# Nanobody mutations at the surface of a HicB antitoxin

The target is a HicB family antitoxin from a type II toxin-antitoxin system in Bacillota, possibly a single domain of it.

Target sequence: MMNNMMEYNGYHTKIEFDAESMTLRGKIEGINDYVDFEAGDISSIEVEFHSAVDDYLEFCKEVGKDPEKEYK

Its site includes a loop and strand running from Asp33 to Asp36, a nearby strand bearing Arg25, and a helix presenting Asp55, Tyr56, Phe59, Glu62 and Val63, followed by Lys65. The binder is a 124-residue nanobody, numbered sequentially along its chain.

Starting nanobody: QVQLQESGGGLVQAGDSLRLSCAASGRTSSIKAMGWFRQAPGKEREFVAGIHWRDGITHYADFVKGRFTISRDNVKNTVYLQMNSLKPEDTAVYYCAAGERSFDLELEELYDYWGQGTQVTVSS

This is the structural model for those sequences.
Amino acid sequence: MMNNMMEYNGYHTKIEFDAESMTLRGKIEGINDYVDFEAGDISSIEVEFHSAVDDYLEFCKEVGKDPEKEYK
Amino acid sequence: QVQLQESGGGLVQAGDSLRLSCAASGRTSSIKAMGWFRQAPGKEREFVAGIHWRDGITHYADFVKGRFTISRDNVKNTVYLQMNSLKPEDTAVYYCAAGERSFDLELEELYDYWGQGTQVTVSS
Repeated sequence: MMNNMMEYNGYHTKIEFDAESMTLRGKIEGINDYVDFEAGDISSIEVEFHSAVDDYLEFCKEVGKDPEKEYK
Repeated sequence: QVQLQESGGGLVQAGDSLRLSCAASGRTSSIKAMGWFRQAPGKEREFVAGIHWRDGITHYADFVKGRFTISRDNVKNTVYLQMNSLKPEDTAVYYCAAGERSFDLELEELYDYWGQGTQVTVSS
């Protein structure tokens, strides 16, 4: 089951299947900010994860917010 | 694009309750967060409460102290603010906001769409 765990740029996520929407979902763990993403298959969810992390970091830079780092 | 319409404001006495509503229309499928801000005369606009749209997790400003509750109706694309134990200090224009990101609900920069506001006045 190692394949449901991903890391990118120091952020970690665990991919879960959501039966209500029939999609794969993830949320960045270990931070209080809320960064989520979803996709229909494992290769697409990896792309969405990377894009979500990049978007979060760009948002933080734009507004002058220090991006949170994993506290665990 | 998304349009937001607030309702439910008015004049009440200290200790009373009010329920604000905010209906979203247009291309609402892109919304990841909705929230309420308020602005009293001569003060900066401040965060009141917010909700992550997908899972319904809520966040409140410290001054709320359990007096206000944000909730949602996914079918109607509507968010509510139940305000209890109102104080004169709660007098303000209350704005509904919606954003396509949900990173940090307290930041005004998160929100892409804003309503025109509804006046809440609490007399002592």

All structures and binding effects here are computed estimates that only experiments could confirm. Every mutation is in the nanobody, and each mutant is built from and compared with the incumbent, the leading design at that point.

## The target's Tyr34 and the neighboring helix

The first mutant changes lysine 32 to asparagine in CDR1 and aspartate 55 to valine in CDR2. The lysine forms a salt bridge with target Asp36, and the aspartate hydrogen-bonds to target Tyr34. The pair comes out far behind in the prediction. The nanobody docks differently, with Asn32 making no lasting contact and Val55 against target Asp33, Phe59 and Lys65. Removing both polar links probably unsettles the original pose.

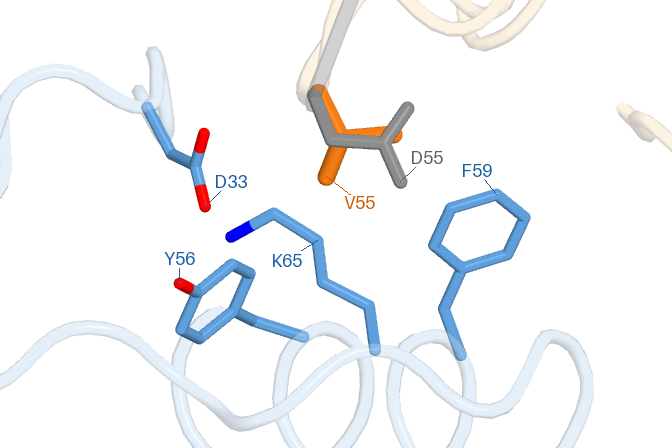
Aspartate 55 to valine near target Asp33, Phe59 and Lys65, with the old binder overlaid on the new pose (old side chain gray, new orange, target blue). The close-ups each come from a single predicted structure, whose polar contacts are dashed; the discussion ignores those that don't recur across predictions.

Next come aspartate 55 to threonine and, in CDR3, phenylalanine 103 to tyrosine and glutamate 109 to isoleucine. The aspartate bonds to target Tyr34, and the glutamate touches target Val63. Phe103 nestles among target Val35, Asp55, Tyr56 and Phe59, its backbone hydrogen-bonded to that of Tyr34. The prediction puts this mutant behind. Tyr103 bonds to target Asp55 and Ile109 reaches Phe59, but the backbone bond and Thr55's bond to Tyr34 are missing. The hydroxyl may shift the ring from its seat.

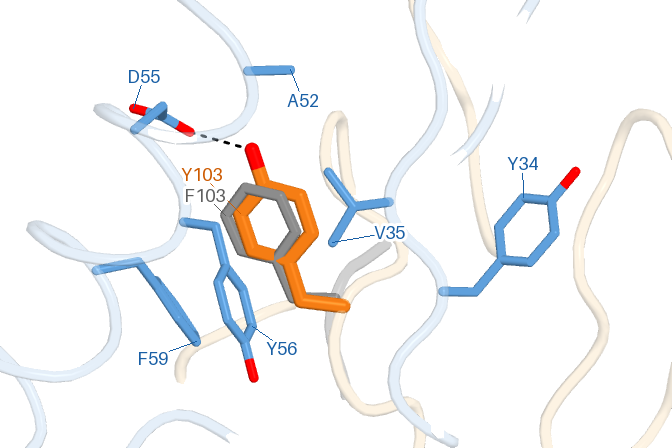
Phenylalanine 103 to tyrosine among target Tyr34, Val35, Asp55, Tyr56 and Phe59.

Histidine 52 to tyrosine and isoleucine 57 to proline alter CDR2 residues that respectively lean on and graze target Tyr34. This mutant also comes out behind. Tyr52 keeps its contact, but Pro57 makes none and the nanobody's Arg54 loses its salt bridge to target Asp36. Proline's rigid backbone may distort the loop.

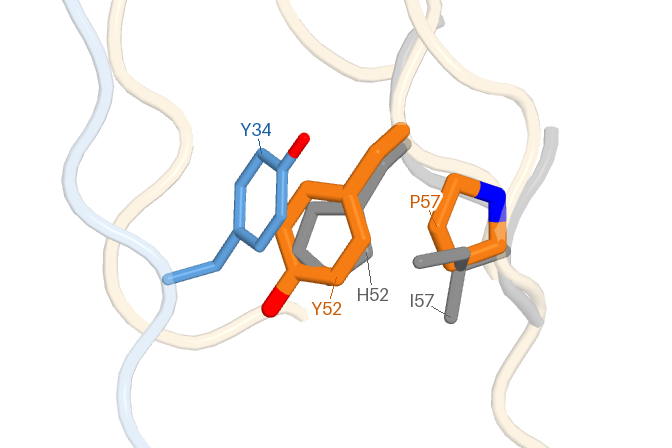
Histidine 52 to tyrosine and isoleucine 57 to proline beside target Tyr34.

Phenylalanine 103 to asparagine, aspartate 104 to arginine and leucine 110 to isoleucine all fall in CDR3. The ring fills the target pocket by Tyr56, the aspartate pairs with target Lys65 close to Asp33, and the leucine touches target Phe59. The result is far behind, with no reliable complex predicted. A small polar amide is presumably a poor filling for a largely hydrophobic pocket, and arginine could repel Lys65.

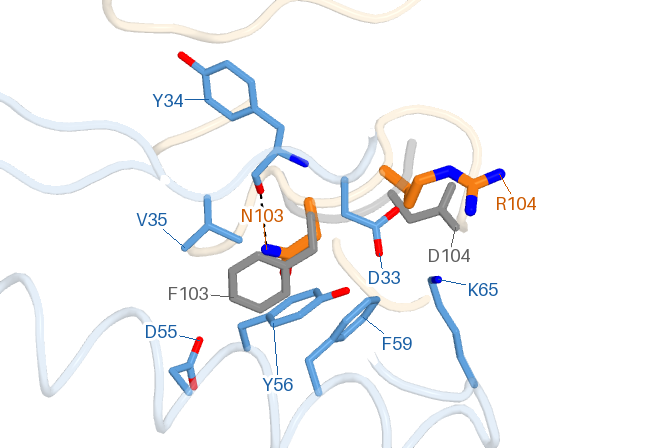
Phenylalanine 103 to asparagine and aspartate 104 to arginine near target Asp33, Tyr56, Phe59 and Lys65.

## The target's strands and charged rim

Arginine 54 to tyrosine replaces a CDR2 residue that bridges to target Asp36 and Glu38 while lying against the like-charged Arg25. It comes with aspartate 104 to serine, at the partner of target Lys65, and leucine 110 to alanine, beside target Phe59. The combination lands behind in the prediction. Tyr54 and Ser104 hydrogen-bond to target Asp18 and Asp33 respectively, and Ala110 still meets Phe59. The lost salt bridges or alanine's smaller surface could be responsible.

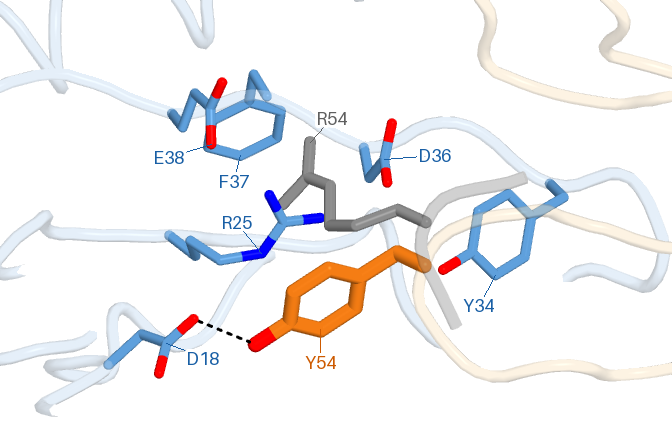
Arginine 54 to tyrosine near target Asp18, Arg25, Asp36 and Glu38.

Another mutant combines aspartate 55 to glutamate, glycine 99 to serine and glutamate 109 to arginine. The old residues bond to target Tyr34, make no lasting contact and touch target Val63, respectively. It comes out level, so the incumbent stays. Glu55 only brushes Tyr34, Ser99 remains off the target, and Arg109 keeps the Val63 contact. Position 109 seems to care little about charge, and the Tyr34 bond appears dispensable here.

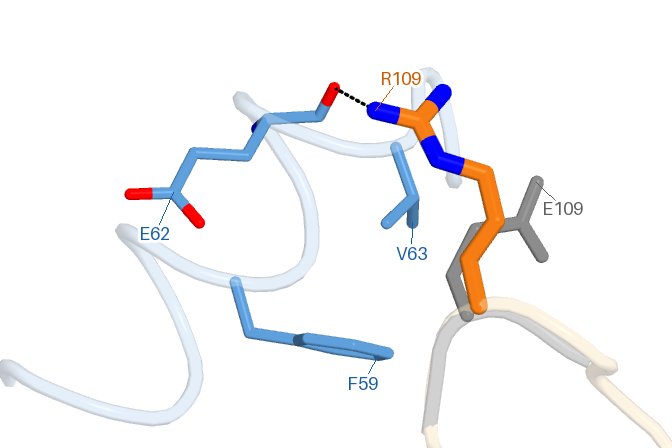
Glutamate 109 to arginine beside target Phe59, Glu62 and Val63.

Arginine 54 to asparagine, serine 102 to tryptophan and leucine 110 to isoleucine follow. The arginine spans target Arg25, Asp36 and Glu38, the serine skims target Tyr34 and Asp36, and the leucine meets target Phe59. In the prediction this falls far behind and finds no dependable placement. Tryptophan may be too bulky next to the nanobody's Phe103, and asparagine lacks arginine's reach.

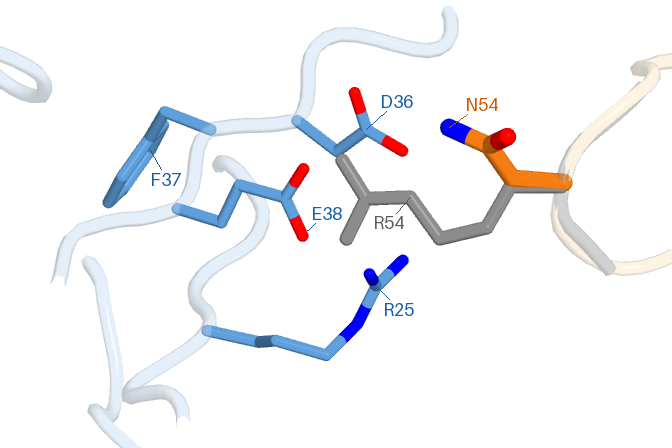
Arginine 54 to asparagine by target Arg25, Asp36 and Glu38.

Lysine 32 to alanine and arginine 54 to serine remove partners of target Asp36, while phenylalanine 103 to leucine changes the residue in the pocket. This mutant comes out far behind, its docking uncertain. Weakening the strand contacts and shrinking the pocket residue together probably leaves too little to hold the pose.

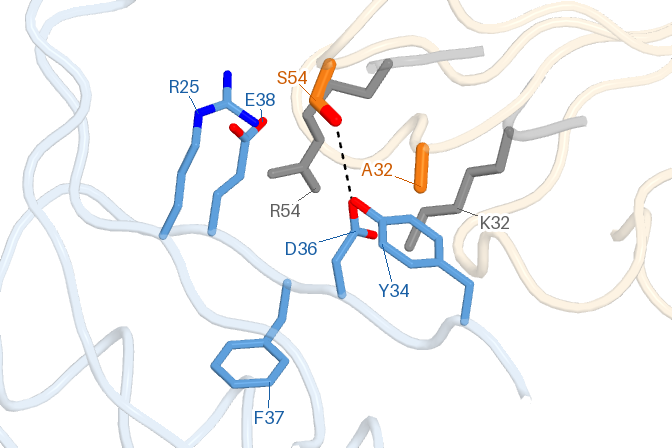
Arginine 54 to serine and lysine 32 to alanine near target Arg25, Asp36 and Glu38.

Arginine 54 to tyrosine returns, again replacing the bridges to target Asp36 and Glu38, now with isoleucine 57 to phenylalanine at the edge of target Tyr34. The prediction shows essentially no change, and neither is kept. Tyr54 lies against target Arg25, and Phe57 makes no lasting contact. Relief of the repulsion between arginines may offset the lost bridges, which suggests that the earlier Tyr54 mutant suffered more from its CDR3 changes.

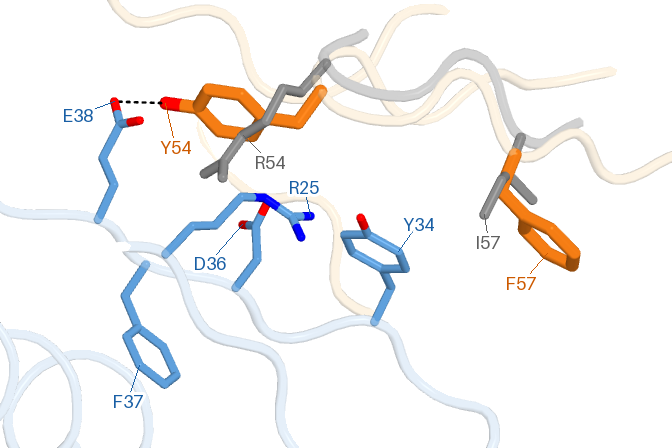
Arginine 54 to tyrosine and isoleucine 57 to phenylalanine near target Arg25, Tyr34 and Asp36.

## CDR3 between the target's loop and helix

Serine 102 to tryptophan is now joined by aspartate 104 to asparagine and glutamate 109 to methionine. The old residues respectively skim target Tyr34 and Asp36, pair with Lys65, and touch Val63. They give way to a mutant that is far behind in the prediction and has no trustworthy pose. Both Trp102 mutants end this way, so crowding there is a reasonable suspect.

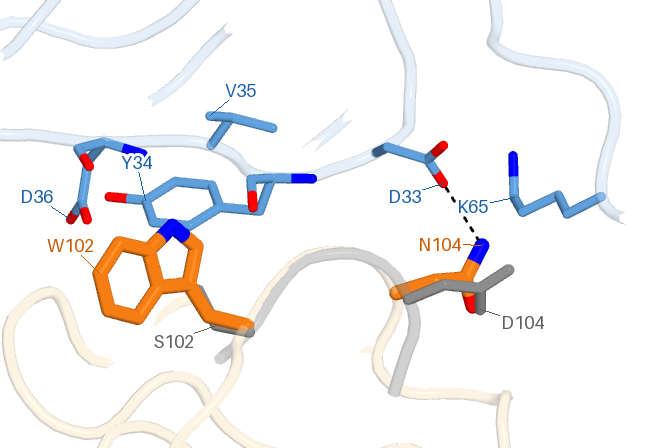
Serine 102 to tryptophan and aspartate 104 to asparagine near target Asp33, Tyr34, Asp36 and Lys65.

Aspartate 104 to asparagine is next combined with leucine 107 to tyrosine and leucine 110 to isoleucine. The aspartate sits between target Lys65 and the like-charged Asp33, and both leucines touch target Phe59. This mutant comes out ahead in the prediction and becomes the incumbent, carrying all three mutations forward. Asn104 hydrogen-bonds to Asp33, Tyr107 spreads across target Phe59, Val63 and Lys65, and Ile110 stays on Phe59. The nanobody's Arg101 leaves target Asp55 and Phe59 for a salt bridge with Glu62. Turning a repulsion into a hydrogen bond and covering more of the helix may both help.

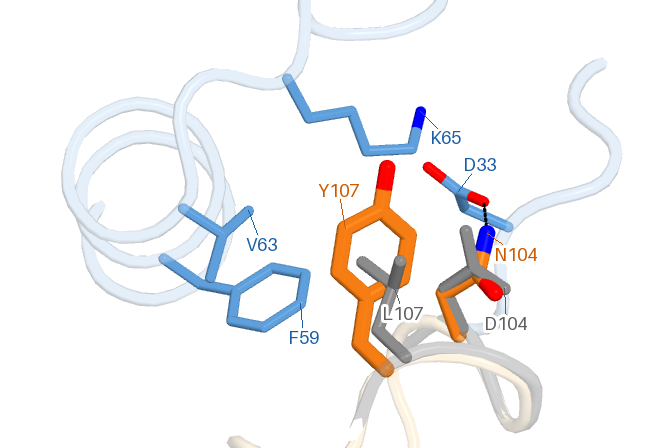
Leucine 107 to tyrosine and aspartate 104 to asparagine by target Asp33, Phe59, Val63 and Lys65.

Phenylalanine 103 to methionine and isoleucine 110 to asparagine change the pocket residue and another contact with target Phe59. The prediction places them far behind, without a credible complex. Flexible methionine probably cannot match a flat ring, and asparagine puts a polar group against a hydrophobic patch.

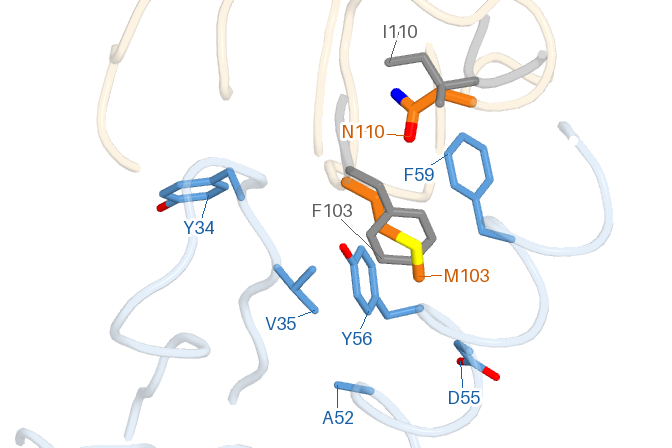
Phenylalanine 103 to methionine and isoleucine 110 to asparagine near target Val35, Tyr56 and Phe59.

## Both sides of the site

Histidine 52 to tyrosine and aspartate 55 to tyrosine change contacts with target Tyr34, while tyrosine 107 to leucine replaces the ring covering target Phe59, Val63 and Lys65. The mutant comes out far behind. Tyr52 stays on Tyr34, but Tyr55 turns to target Arg25, Leu107 misses Val63, and the nanobody's Lys32 loses target Asp36. A bulky residue at 55 may rearrange CDR2 just as helix coverage shrinks.

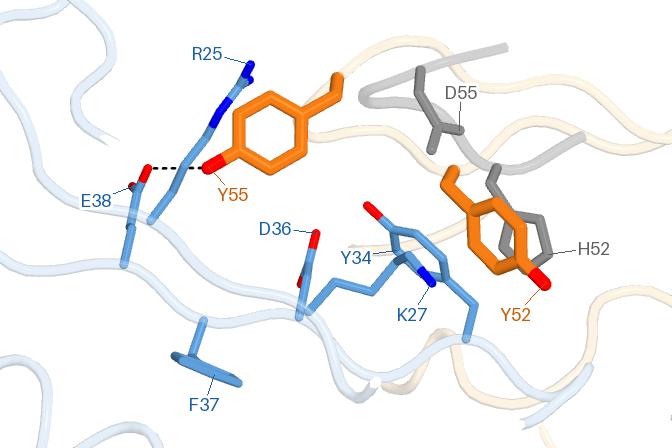
Aspartate 55 to tyrosine and histidine 52 to tyrosine near target Arg25, Tyr34 and Asp36.

Histidine 52 to tyrosine is then paired with serine 102 to threonine. The histidine rests on target Tyr34, which the serine only grazes. The pair moves ahead in the prediction, and both mutations enter the new incumbent. Tyr52 keeps the contact, while Thr102 presses against Tyr34 and hydrogen-bonds to its backbone. The nanobody's Asn104 gains target Phe59, though its Lys32 and Arg54 lose their bridges to target Asp36. Threonine's methyl group may add contact and orient the hydroxyl, but the two mutations cannot be credited separately.

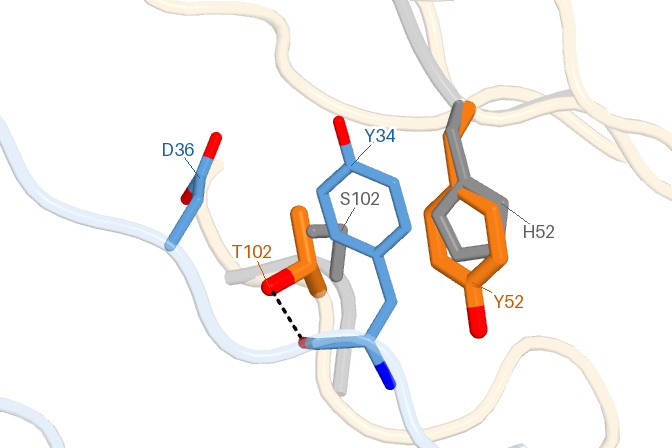
Serine 102 to threonine and histidine 52 to tyrosine beside target Tyr34 and Asp36.

Arginine 54 to tyrosine, glycine 99 to serine and tyrosine 107 to leucine come next. The arginine lies against target Arg25, the glycine is off the target, and the tyrosine covers the helix end. This one comes out behind. Tyr54 bonds to target Asp18 and Arg25, and Ser99 makes no contact, but Leu107 misses target Val63 and the nanobody's Arg101 loses target Glu62. Since Tyr54 and Ser99 each appeared in level mutants, leucine is the likeliest cause.

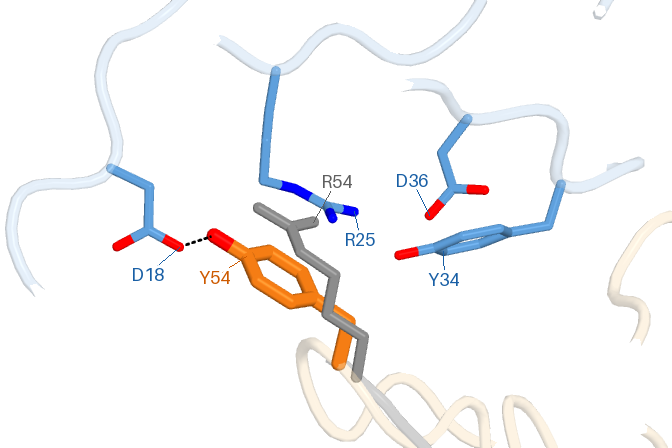
Arginine 54 to tyrosine near target Asp18, Arg25 and Asp36.

Aspartate 55 to glutamine, arginine 101 to leucine and tyrosine 107 to leucine replace the partners of target Tyr34, Glu62 and Val63, respectively. The predicted result is far behind. Gln55 bonds to target Tyr34 and Asp36, and both leucines touch target Phe59. These contacts apparently cannot make up for the Glu62 bridge and the tyrosine's coverage, though they do not explain the size of the drop.

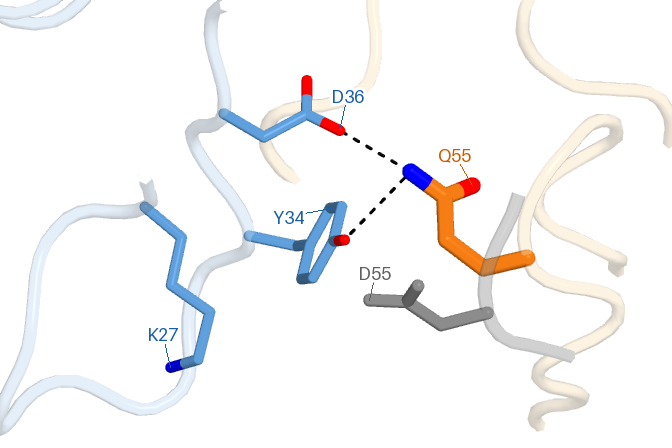
Aspartate 55 to glutamine near target Lys27, Tyr34 and Asp36.

Phenylalanine 103 to serine, asparagine 104 to aspartate and tyrosine 107 to arginine alter the pocket residue, the bond to target Asp33 and the cover over target Val63 and Lys65. The mutant comes out far behind, with no convincing pose. Serine would leave the pocket mostly empty, and both new charges would face like charges.

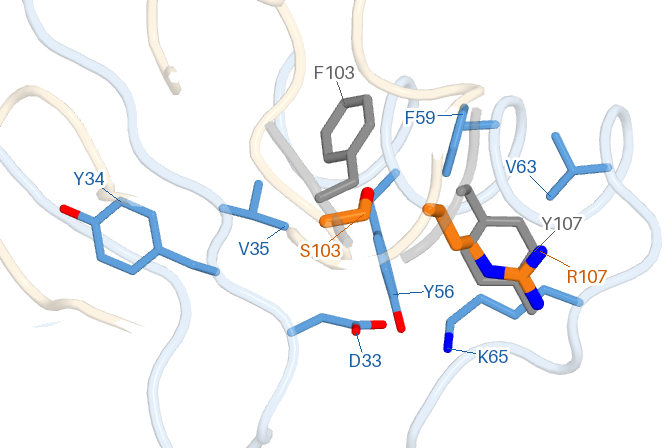
Phenylalanine 103 to serine and tyrosine 107 to arginine near target Tyr56, Phe59, Val63 and Lys65.

Isoleucine 57 to glutamine, phenylalanine 103 to glycine and isoleucine 110 to threonine change residues touching target Tyr34, the pocket and target Phe59. The prediction leaves this mutant far behind and cannot place it reliably. Each mutation removes hydrophobic surface, and the missing ring probably matters most.

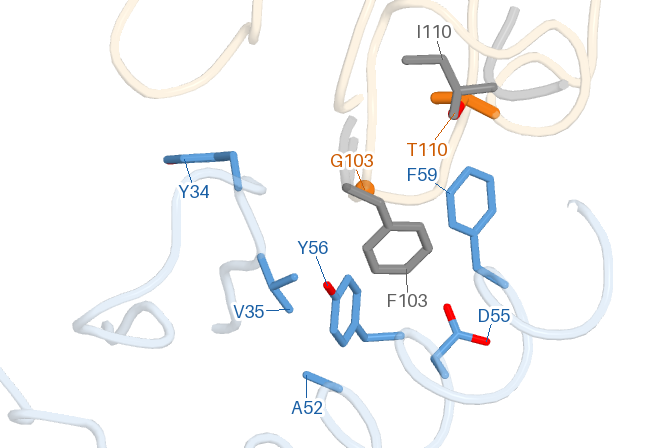
Phenylalanine 103 to glycine and isoleucine 110 to threonine near target Val35, Tyr56 and Phe59.

## What the target wants from a binder

The best design carries Tyr52, Thr102, Asn104, Tyr107 and Ile110. It comes out far ahead of the start in the prediction, with a confidently modelled interface.

Final nanobody: QVQLQESGGGLVQAGDSLRLSCAASGRTSSIKAMGWFRQAPGKEREFVAGIYWRDGITHYADFVKGRFTISRDNVKNTVYLQMNSLKPEDTAVYYCAAGERTFNLEYEEIYDYWGQGTQVTVSS

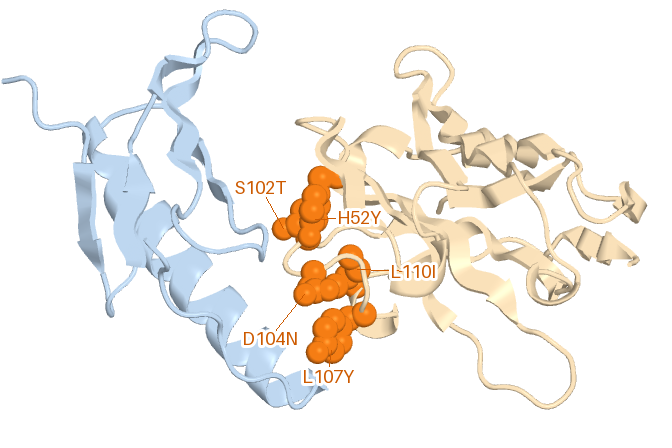
The final complex, with the target pale blue, the nanobody pale orange and mutated side chains as orange spheres.

The predictions favor an interface built on CDR3, with phenylalanine at 103 filling the target's pocket of Val35, Asp55, Tyr56 and Phe59 and pairing its backbone with Tyr34. Every mutant replacing it falls behind, although none changes it alone. Beside it, they favor a small hydrogen-bonding threonine at 102 and a neutral asparagine at 104, facing target Asp33. Along the target's helix, they favor tyrosine at 107, a branched hydrophobic residue at 110 and arginine at 101 within reach of Glu62.

In CDR2, an aromatic residue at 52 and an acidic one at 55 suit the surroundings of target Tyr34. Position 54 appears to accept arginine or tyrosine, position 109 tolerates either charge, and salt bridges to target Asp36 seem optional. The predictions argue against tryptophan at 102, proline at 57, valine or tyrosine at 55, and small or polar residues at 103 and 110, with the caution that each was seen only alongside other mutations.